The starting design was a nanobody that lay against a strand and the neighbouring helix of its target, the molybdopterin synthase sulfur carrier subunit from Acidobacteriota.

Target sequence: MRVQVLFFGVLRDLVGRASETLELDEDATVADVLEHYQSRIPKIREMLPSLALSVNQHYSGPGAVLGNGDEVALLPPVSGGACR

Starting nanobody: QVQLQESGGGLVQAGGSLRLSCAASGGTFTDYNMGWFRQAPGKEREFVAASDWSGKISYYADSVRGRFTISRDNAKNTVYLEMNSLKPEDTAVYYCAALRVTSPDLLVDAEYSFWGQGTQVTVSS

Co-folded model of the target and the binder:
């Protein structure tokens, strides 16, 4: 099945693209997508607890099962912990 | 060091099918995302398809989407490319390549560390 992944904020810079089109097995979940990206970019693994996830513009958890044509967005936090 | 050997190329009529195989040896196969690239005479090498380390996630060039299927068998250390509805434009040398799983871009040939010698696919009209 085909899924589009959208990247926002710092994630766009880390991945190097605003979106990617993935082909997934049937029964694939948002967690499978997350595992793929955190293996490619270890810094994403550090961000996982603070990322928001959506499927078709509705907030979702990593256990959500994906369907053909779904749009998964990875949304970084807007709050700045960087000023210390 | 990973060593890659492609097989399954040959001559086929337009509309036909071929299945390419790429056997990997050395190293740990699941440390690598695997890709297929192709190069026609006088053209730059282009991305065809990629499979991530788990085999659950794949990428395709737009020109082959819906016609080609990449898969991998981690128990056999082998990646496959099933090519259906072949066109004369698909005529090229096909290369299997391995990319370390921590590399950020599966679509860029310069990112791939290990390459096979290639197998010729010729599609006659």
């Amino acid at each position: 099945m085909r899924v589009q992944v959208l990247f926002f904020g710092v994630l766009r810079d880390l991945v190097g693209r605003a979106s990617e089109t993935l082909e997934l097995d049937e029964d694939a979940t948002v967690a499978d997508v997350l595992e793929h990206y955190q293996s490619r970019i270890p810094k994403i693994r550090e961000m996982l607890p603070s990322l928001a996830l959506s499927v078709n513009q509705h907030y979702s958890g990593p256990g959500a099962v994906l369907g053909n044509g779904d749009e998964v967005a990875l949304l970084p936090p807007v709050s700045g912990g960087a000023c210390r | 060091q990973v060593q890659l050997q492609e097989s399954g190329g040959g001559l086929v009529q337009a509309g036909g099918s071929l299945r390419l195989s790429c056997a990997a040896s050395g190293g740990t196969f699941t440390d690598y995302n695997m890709g297929w690239f192709r190069q026609a005479p006088g053209k730059e090498r282009e991305f065809v398809a990629a499979s991530d380390w788990s085999g659950k996630i794949s990428y395709y060039a737009d020109s082959v989407r819906g016609r080609f299927t990449i898969s991998r068998d981690n128990a056999k250390n082998t990646v496959y490319l099933e090519m259906n509805s072949l066109k004369p434009e698909d005529t090229a040398v096909y290369y299997c390549a391995a990319l370390r799983v921590t590399s950020p871009d599966l679509l860029v040939d310069a990112e791939y560390s290990f390459w096979g010698q290639g197998t010729q696919v010729t599609v006659s009209s």

Every structure and every effect on binding described here was computed, not measured. Residues are numbered sequentially along each chain, without an antibody scheme.

CDR2 ran beside the target strand, with backbone hydrogen bonds from Ser58 to target Glu23 and from Lys56 to target Asp25. Binder Asp52, Ile57 and Tyr59 gathered around target His36 on the helix, and Trp53 lay against target Glu35 and Ser39. From the framework, Tyr60 touched target Glu23, and Arg65 sat close to the like-charged target Arg2. CDR3 met target Arg40 through Pro104 and Leu106, while its Asp105 formed a salt bridge with target Arg17.

The first design carried Y59V+T102Q. Tyr59 had hydrogen-bonded to target Glu20, His36 and Arg40 and leaned on Leu22, whereas Thr102 in CDR3 only grazed target Ser39 and Arg40. The pair ranked better and became the baseline. Val59 lightly touched target Thr21 and Leu22, and Gln102 rested on target Pro42. Binder Arg65 and Pro104 gained contacts with target Thr21 and Ile41 respectively, while Lys56 lost a salt bridge to target Asp32 and Leu106 left target His36. A smaller residue at 59 may have let the surfaces settle differently, but neither edit could be credited alone.

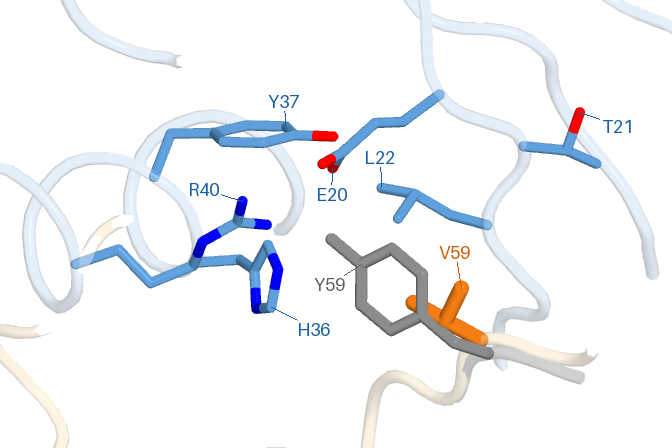
Y59V, with the old side chain in gray, the new one in orange, and target Glu20, Thr21, Leu22, His36, Tyr37 and Arg40 in blue. Here and below, any dashes link polar atoms that lie close in one sampled model; the text follows the consensus of the predictions, so the two can differ.

Next came S58N+L106E, at the serine paired with the backbone of target Glu23 and the leucine lying against target Arg40. This design ranked far worse, and the nanobody could not be placed reliably. Glutamate might seem a natural partner for arginine, but the leucine's nonpolar contact may have mattered more. Asparagine could equally have disturbed the strand pairing.

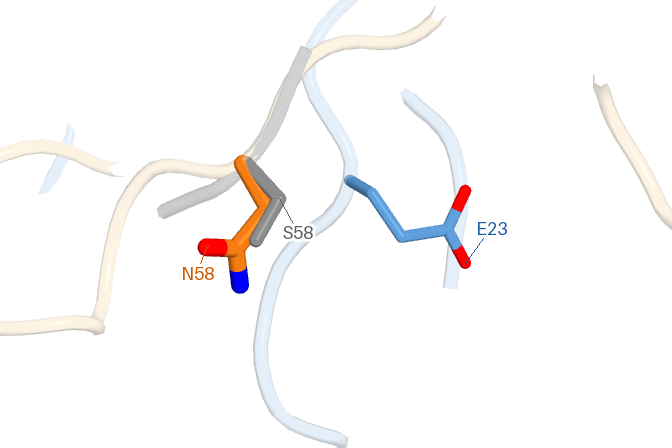
S58N laid onto the earlier design's pose, beside target Glu23.

V59G removed the side chain that brushed target Thr21 and Leu22. Predicted binding was sharply reduced, with no dependable arrangement of the complex. Valine favors an extended backbone and glycine is very flexible, so the valine may have been steadying the segment that paired with the target.

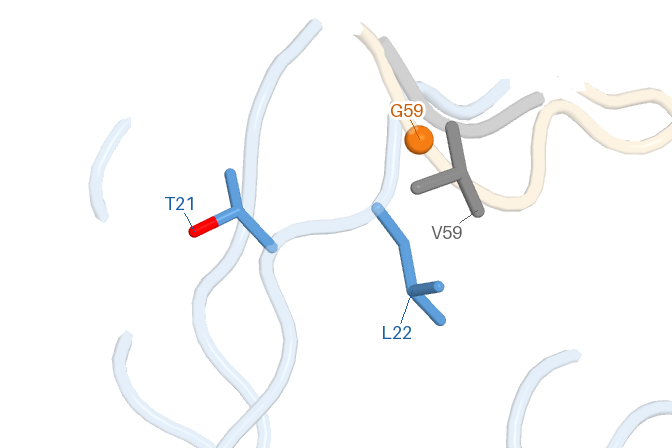
V59G superimposed on the earlier pose, with target Thr21 and Leu22.

V59P put a ring in place of the same valine, next to target Thr21 and Leu22. It too ranked far worse and gave no trustworthy complex. Proline restricts the backbone and lacks an amide hydrogen, so it probably suited this strand-like stretch no better than glycine.

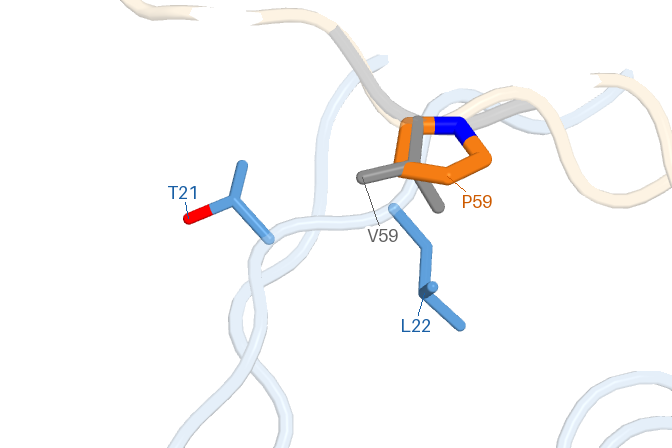
V59P overlaid on the earlier pose, near target Thr21 and Leu22.

In CDR3, Q102W replaced the glutamine resting on target Pro42. The design was predicted to bind far worse, and its position on the target was uncertain. Aromatic rings often stack well on proline, but here the indole may have been too bulky for the site or for the loop's shape.

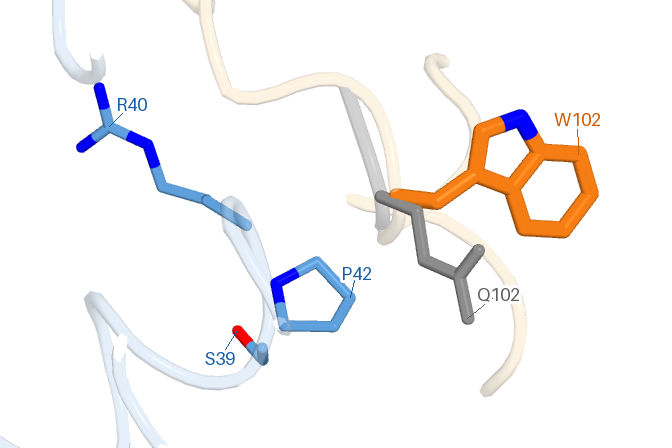
Q102W placed on the earlier pose, with target Ser39, Arg40 and Pro42.

W53D+V59S changed the tryptophan that covered target Glu35 and hydrogen-bonded to Ser39, along with the valine beside target Thr21 and Leu22. Together they were expected to hurt badly. Asp53 kept a hydrogen bond to target Ser39 but lost the ring's packing, and Ser59 made the same light contacts as valine. Binder Arg65 traded target Thr21 for a salt bridge with Glu23. A new negative charge near target Glu35, or serine's weaker preference for strands, could have been responsible.

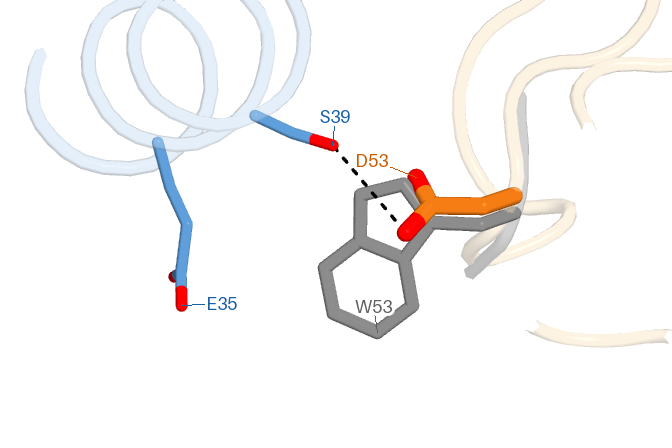
W53D beside target Glu35 and Ser39.

I57V trimmed one carbon from the side chain seated among target Leu22, Leu24 and His36. Predicted binding improved, and this became the baseline. Val57 kept the same partners, while binder Val101 came to rest on target Ser39 and Trp53 drew away from target Glu35. The largely nonpolar patch may have fitted the shorter residue more comfortably, letting CDR3 approach the helix.

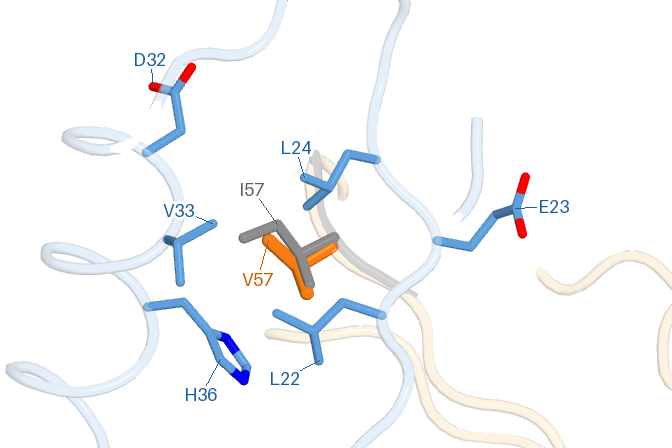
I57V among target Leu22, Glu23, Leu24, Asp32, Val33 and His36.

S103G altered a CDR3 serine that only skimmed target Arg40. The design ranked worse. Glycine made the same marginal contact, so the interface offered no explanation, although a more flexible loop might have been harder to hold in shape.

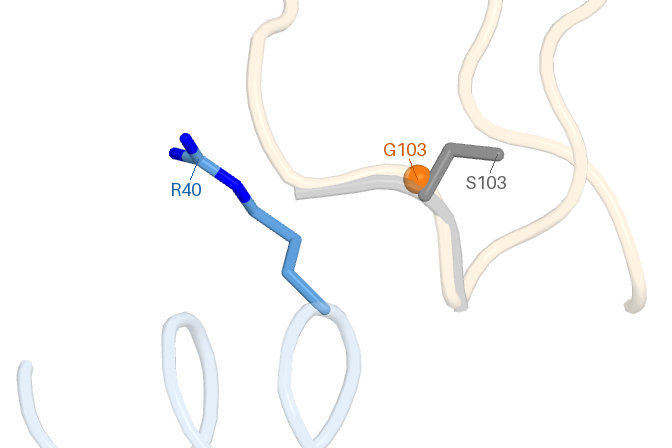
S103G next to target Arg40.

L107Y exchanged a CDR3 leucine that leaned on target Arg17. The edit was predicted to be helpful and was carried into the baseline. Tyr107 still lay against target Arg17 and also reached Glu20, touching it and forming a hydrogen bond. Tyrosine plausibly suited this charged pair by offering a flat ring to the arginine and a hydroxyl to the carboxylate. The gain came even though binder Trp53 lost both its packing and its hydrogen bond with target Ser39.

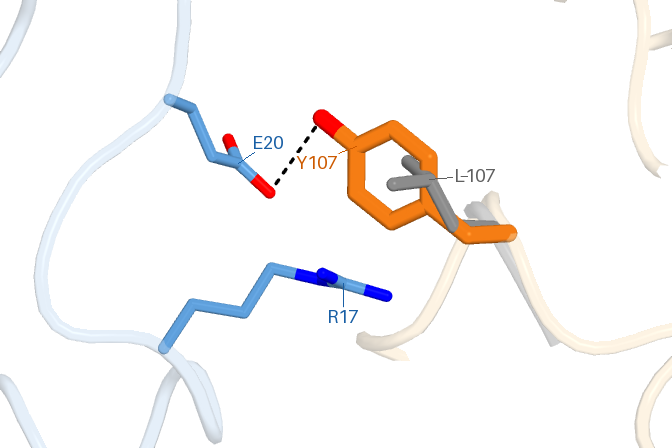
L107Y with target Arg17 and Glu20.

V57N+S103W combined an edit at the valine contacting target Leu22, Leu24 and His36 with one at the serine bordering target Arg40. Predicted binding fell steeply, and no reliable binding mode emerged. An amide would be poorly satisfied against leucines, and tryptophan might have crowded CDR3, but the two effects could not be separated.

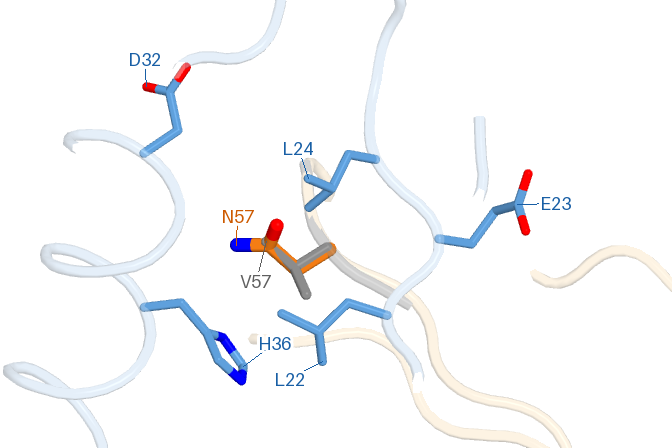
V57N laid onto the earlier pose, with target Leu22, Glu23, Leu24, Asp32 and His36.

D109E lengthened an acidic CDR3 residue that had no consistent contact with the target. It was predicted to be harmless, ranking about level with the baseline, and was not kept. Glu109 found no steady partner either, as might be expected for a conservative edit outside the interface.

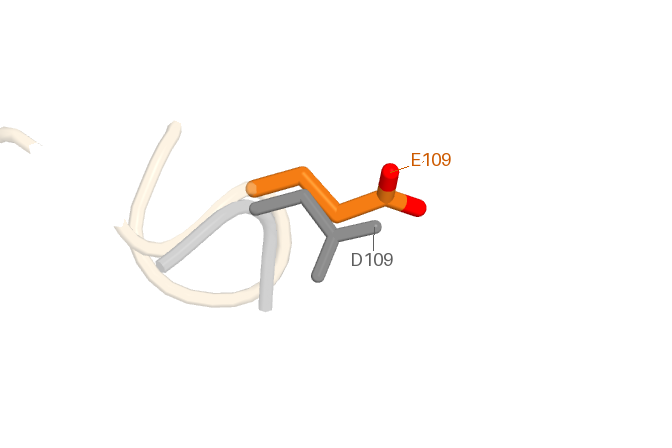
D109E, with no target residue near enough to be drawn.

L106M+Y107K changed neighbours in CDR3, the leucine against target Arg40 and the tyrosine spanning target Arg17 and Glu20. The design ranked far worse. Met106 touched target His36 as well as Arg40, while Lys107 kept only target Arg17. Losing the hydrogen bond to target Glu20 and setting a positive charge beside an arginine seemed the likelier cause, though methionine may have contributed.

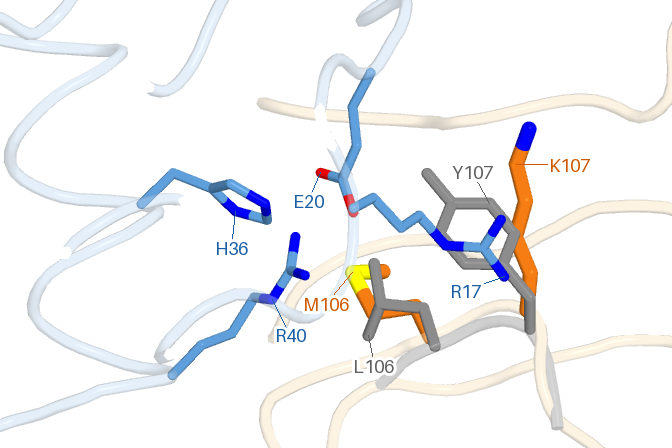
L106M+Y107K with target Arg17, Glu20, His36 and Arg40.

P104D replaced the proline that nestled against target Ile41 and hydrogen-bonded through its backbone to target Arg40. Predicted binding was greatly reduced. Yet Asp104 retained both contacts and added a salt bridge to that arginine, and binder Gln102 gained a backbone hydrogen bond with target Ser39. The contacts alone therefore did not explain the result. Proline may have held the loop in shape, and removing water from a carboxylate beside isoleucine may have cost more than the salt bridge returned.

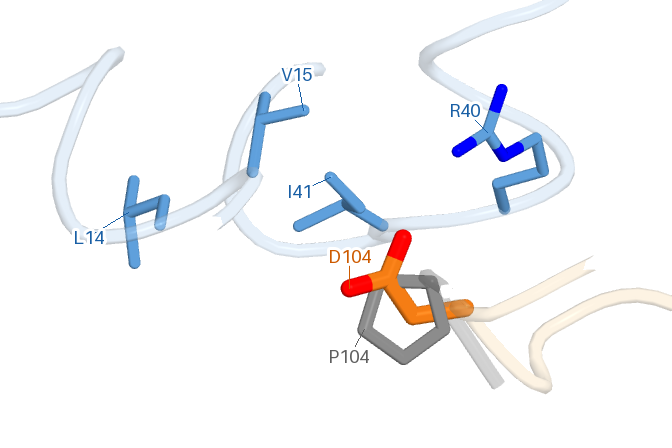
P104D among target Leu14, Val15, Arg40 and Ile41.

Back in CDR2, D52E+S58T added a carbon each to the aspartate hydrogen-bonded to target His36 and the serine paired with target Glu23. This design was predicted to bind far worse. Both new residues made the same contacts as the old, leaving no visible cause. Strain from fitting the longer glutamate was one possibility, and crowding by threonine's methyl group another.

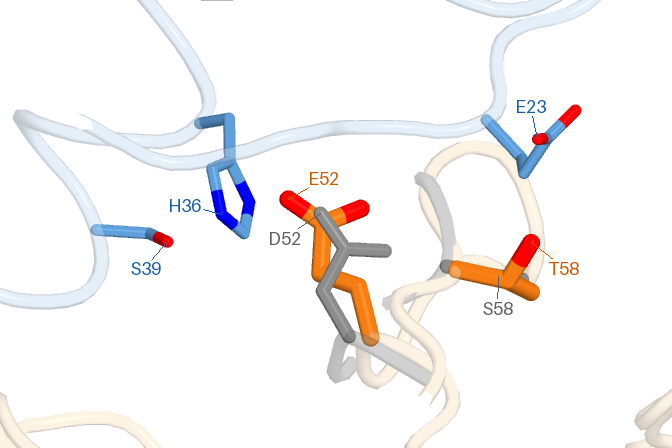
D52E+S58T with target Glu23, His36 and Ser39.

L106I moved the branch point of the side chain lying on target Arg40. It ranked worse. Ile106 still touched that arginine, so any explanation had to be subtler than a lost partner, perhaps a poorer fit when the branch sat next to the backbone.

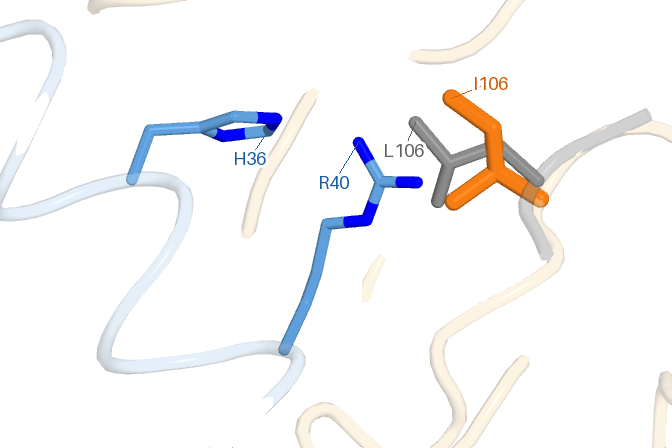
L106I beside target His36 and Arg40.

S58R put a long, positive side chain where serine had engaged target Glu23 through its backbone. Predicted binding was essentially unchanged, and the baseline kept serine. Arg58 preserved the backbone bond, lay along target Glu23 and formed a salt bridge with target Asp25. Such surface ion pairs often yield little, since water competes for the charges and a flexible side chain must be immobilized, which may have been the case here.

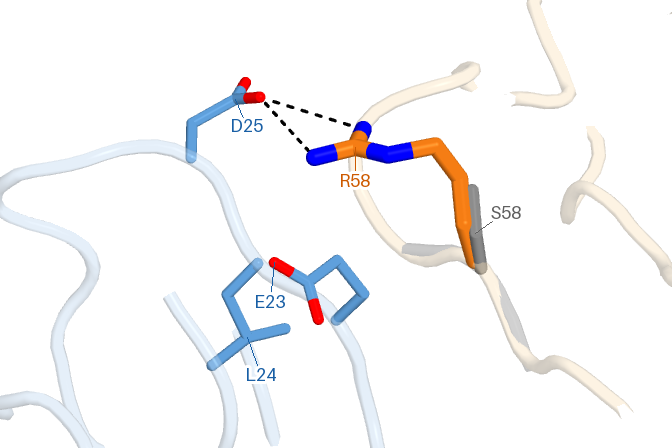
S58R alongside target Glu23, Leu24 and Asp25.

L106Y swapped the leucine on target Arg40 for an aromatic residue. The edit was predicted to be harmful. Tyr106 contacted both target His36 and Arg40, and binder Val59 reached target Glu20, but Asp105 lost its salt bridge to target Arg17. The ring may have displaced the loop. Taken with isoleucine, this suggested that the site preferred leucine's particular shape.

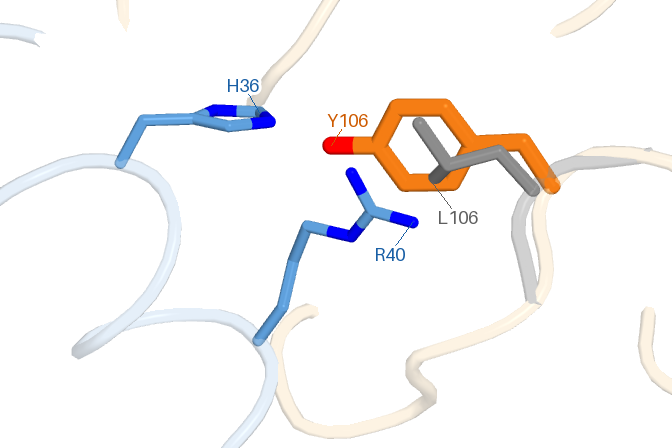
L106Y with target His36 and Arg40.

Y107P replaced the tyrosine that lay on target Arg17 and hydrogen-bonded to target Glu20. The design ranked far worse, and the complex was too uncertain for its contacts to be read. Proline could supply neither the reach nor the hydroxyl, and may also have bent CDR3.

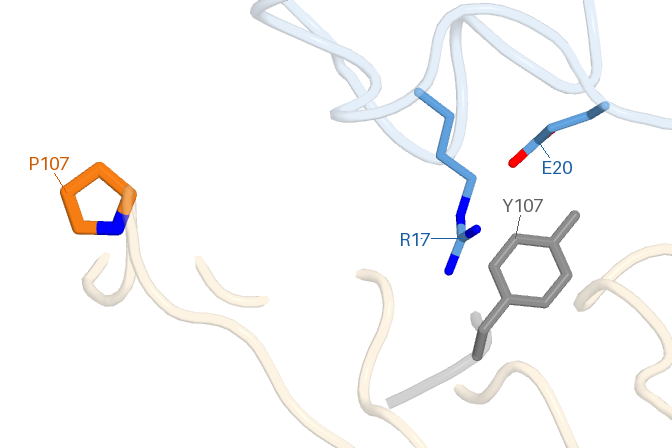
Y107P superimposed on the earlier pose, near target Arg17 and Glu20.

K56N changed a CDR2 lysine that by now made only glancing contact with target Glu23, Leu24 and Asp25. It was expected to hurt a great deal. Asn56 grazed the same residues, so direct contacts did not account for the loss. The lysine's charge may have offered longer-range attraction to this acidic stretch of the target.

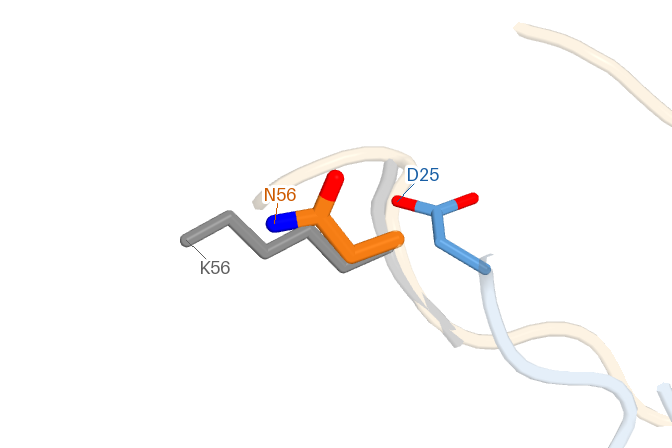
K56N next to target Asp25.

The best design overall was thus the baseline carrying I57V+Y59V+T102Q+L107Y. It ranked far better than the starting nanobody, and its interface was predicted with confidence.

Final nanobody: QVQLQESGGGLVQAGGSLRLSCAASGGTFTDYNMGWFRQAPGKEREFVAASDWSGKVSVYADSVRGRFTISRDNAKNTVYLEMNSLKPEDTAVYYCAALRVQSPDLYVDAEYSFWGQGTQVTVSS

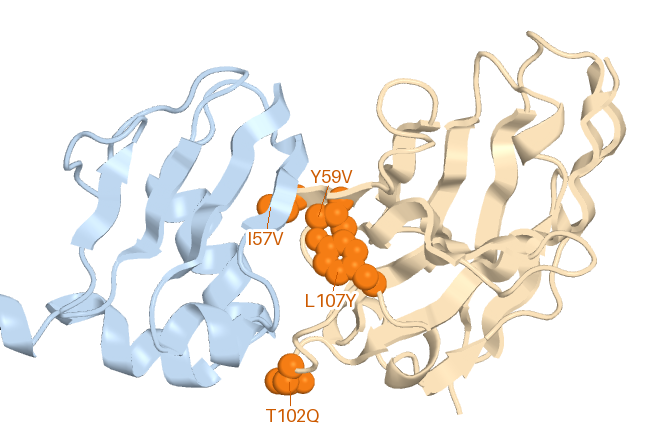
The whole final complex, with the target in pale blue, the binder in pale orange and the side chains that differ from the start as orange spheres.

For this target, the predictions favored a binder that paired CDR2 with the exposed strand and gripped the adjacent helix. That meant a backbone bond from position 58 to target Glu23, where serine and arginine served about equally, and a compact nonpolar valine at 57 against target Leu22, Leu24 and His36. The best design also had aspartate at 52 on target His36, a strand-friendly valine at 59 and lysine at 56 near the target's acidic edge. In CDR3, the favored set was Val101 on target Ser39, Gln102 and Ser103 within the loop, Pro104 at target Arg40 and Ile41, Asp105 opposite target Arg17, Leu106 on target Arg40, and Tyr107 bridging target Arg17 and Glu20.

The predictions argued against glycine at binder positions 59 and 103, proline at 59 and 107, tryptophan at 102, asparagine at 56, aspartate at 104, and isoleucine or tyrosine at 106. Extra contacts were a poor guide on their own, since new salt bridges came with unchanged or much reduced predicted binding. The target appeared to prefer side chains that fitted closely and preserved the shape of the binder's loops.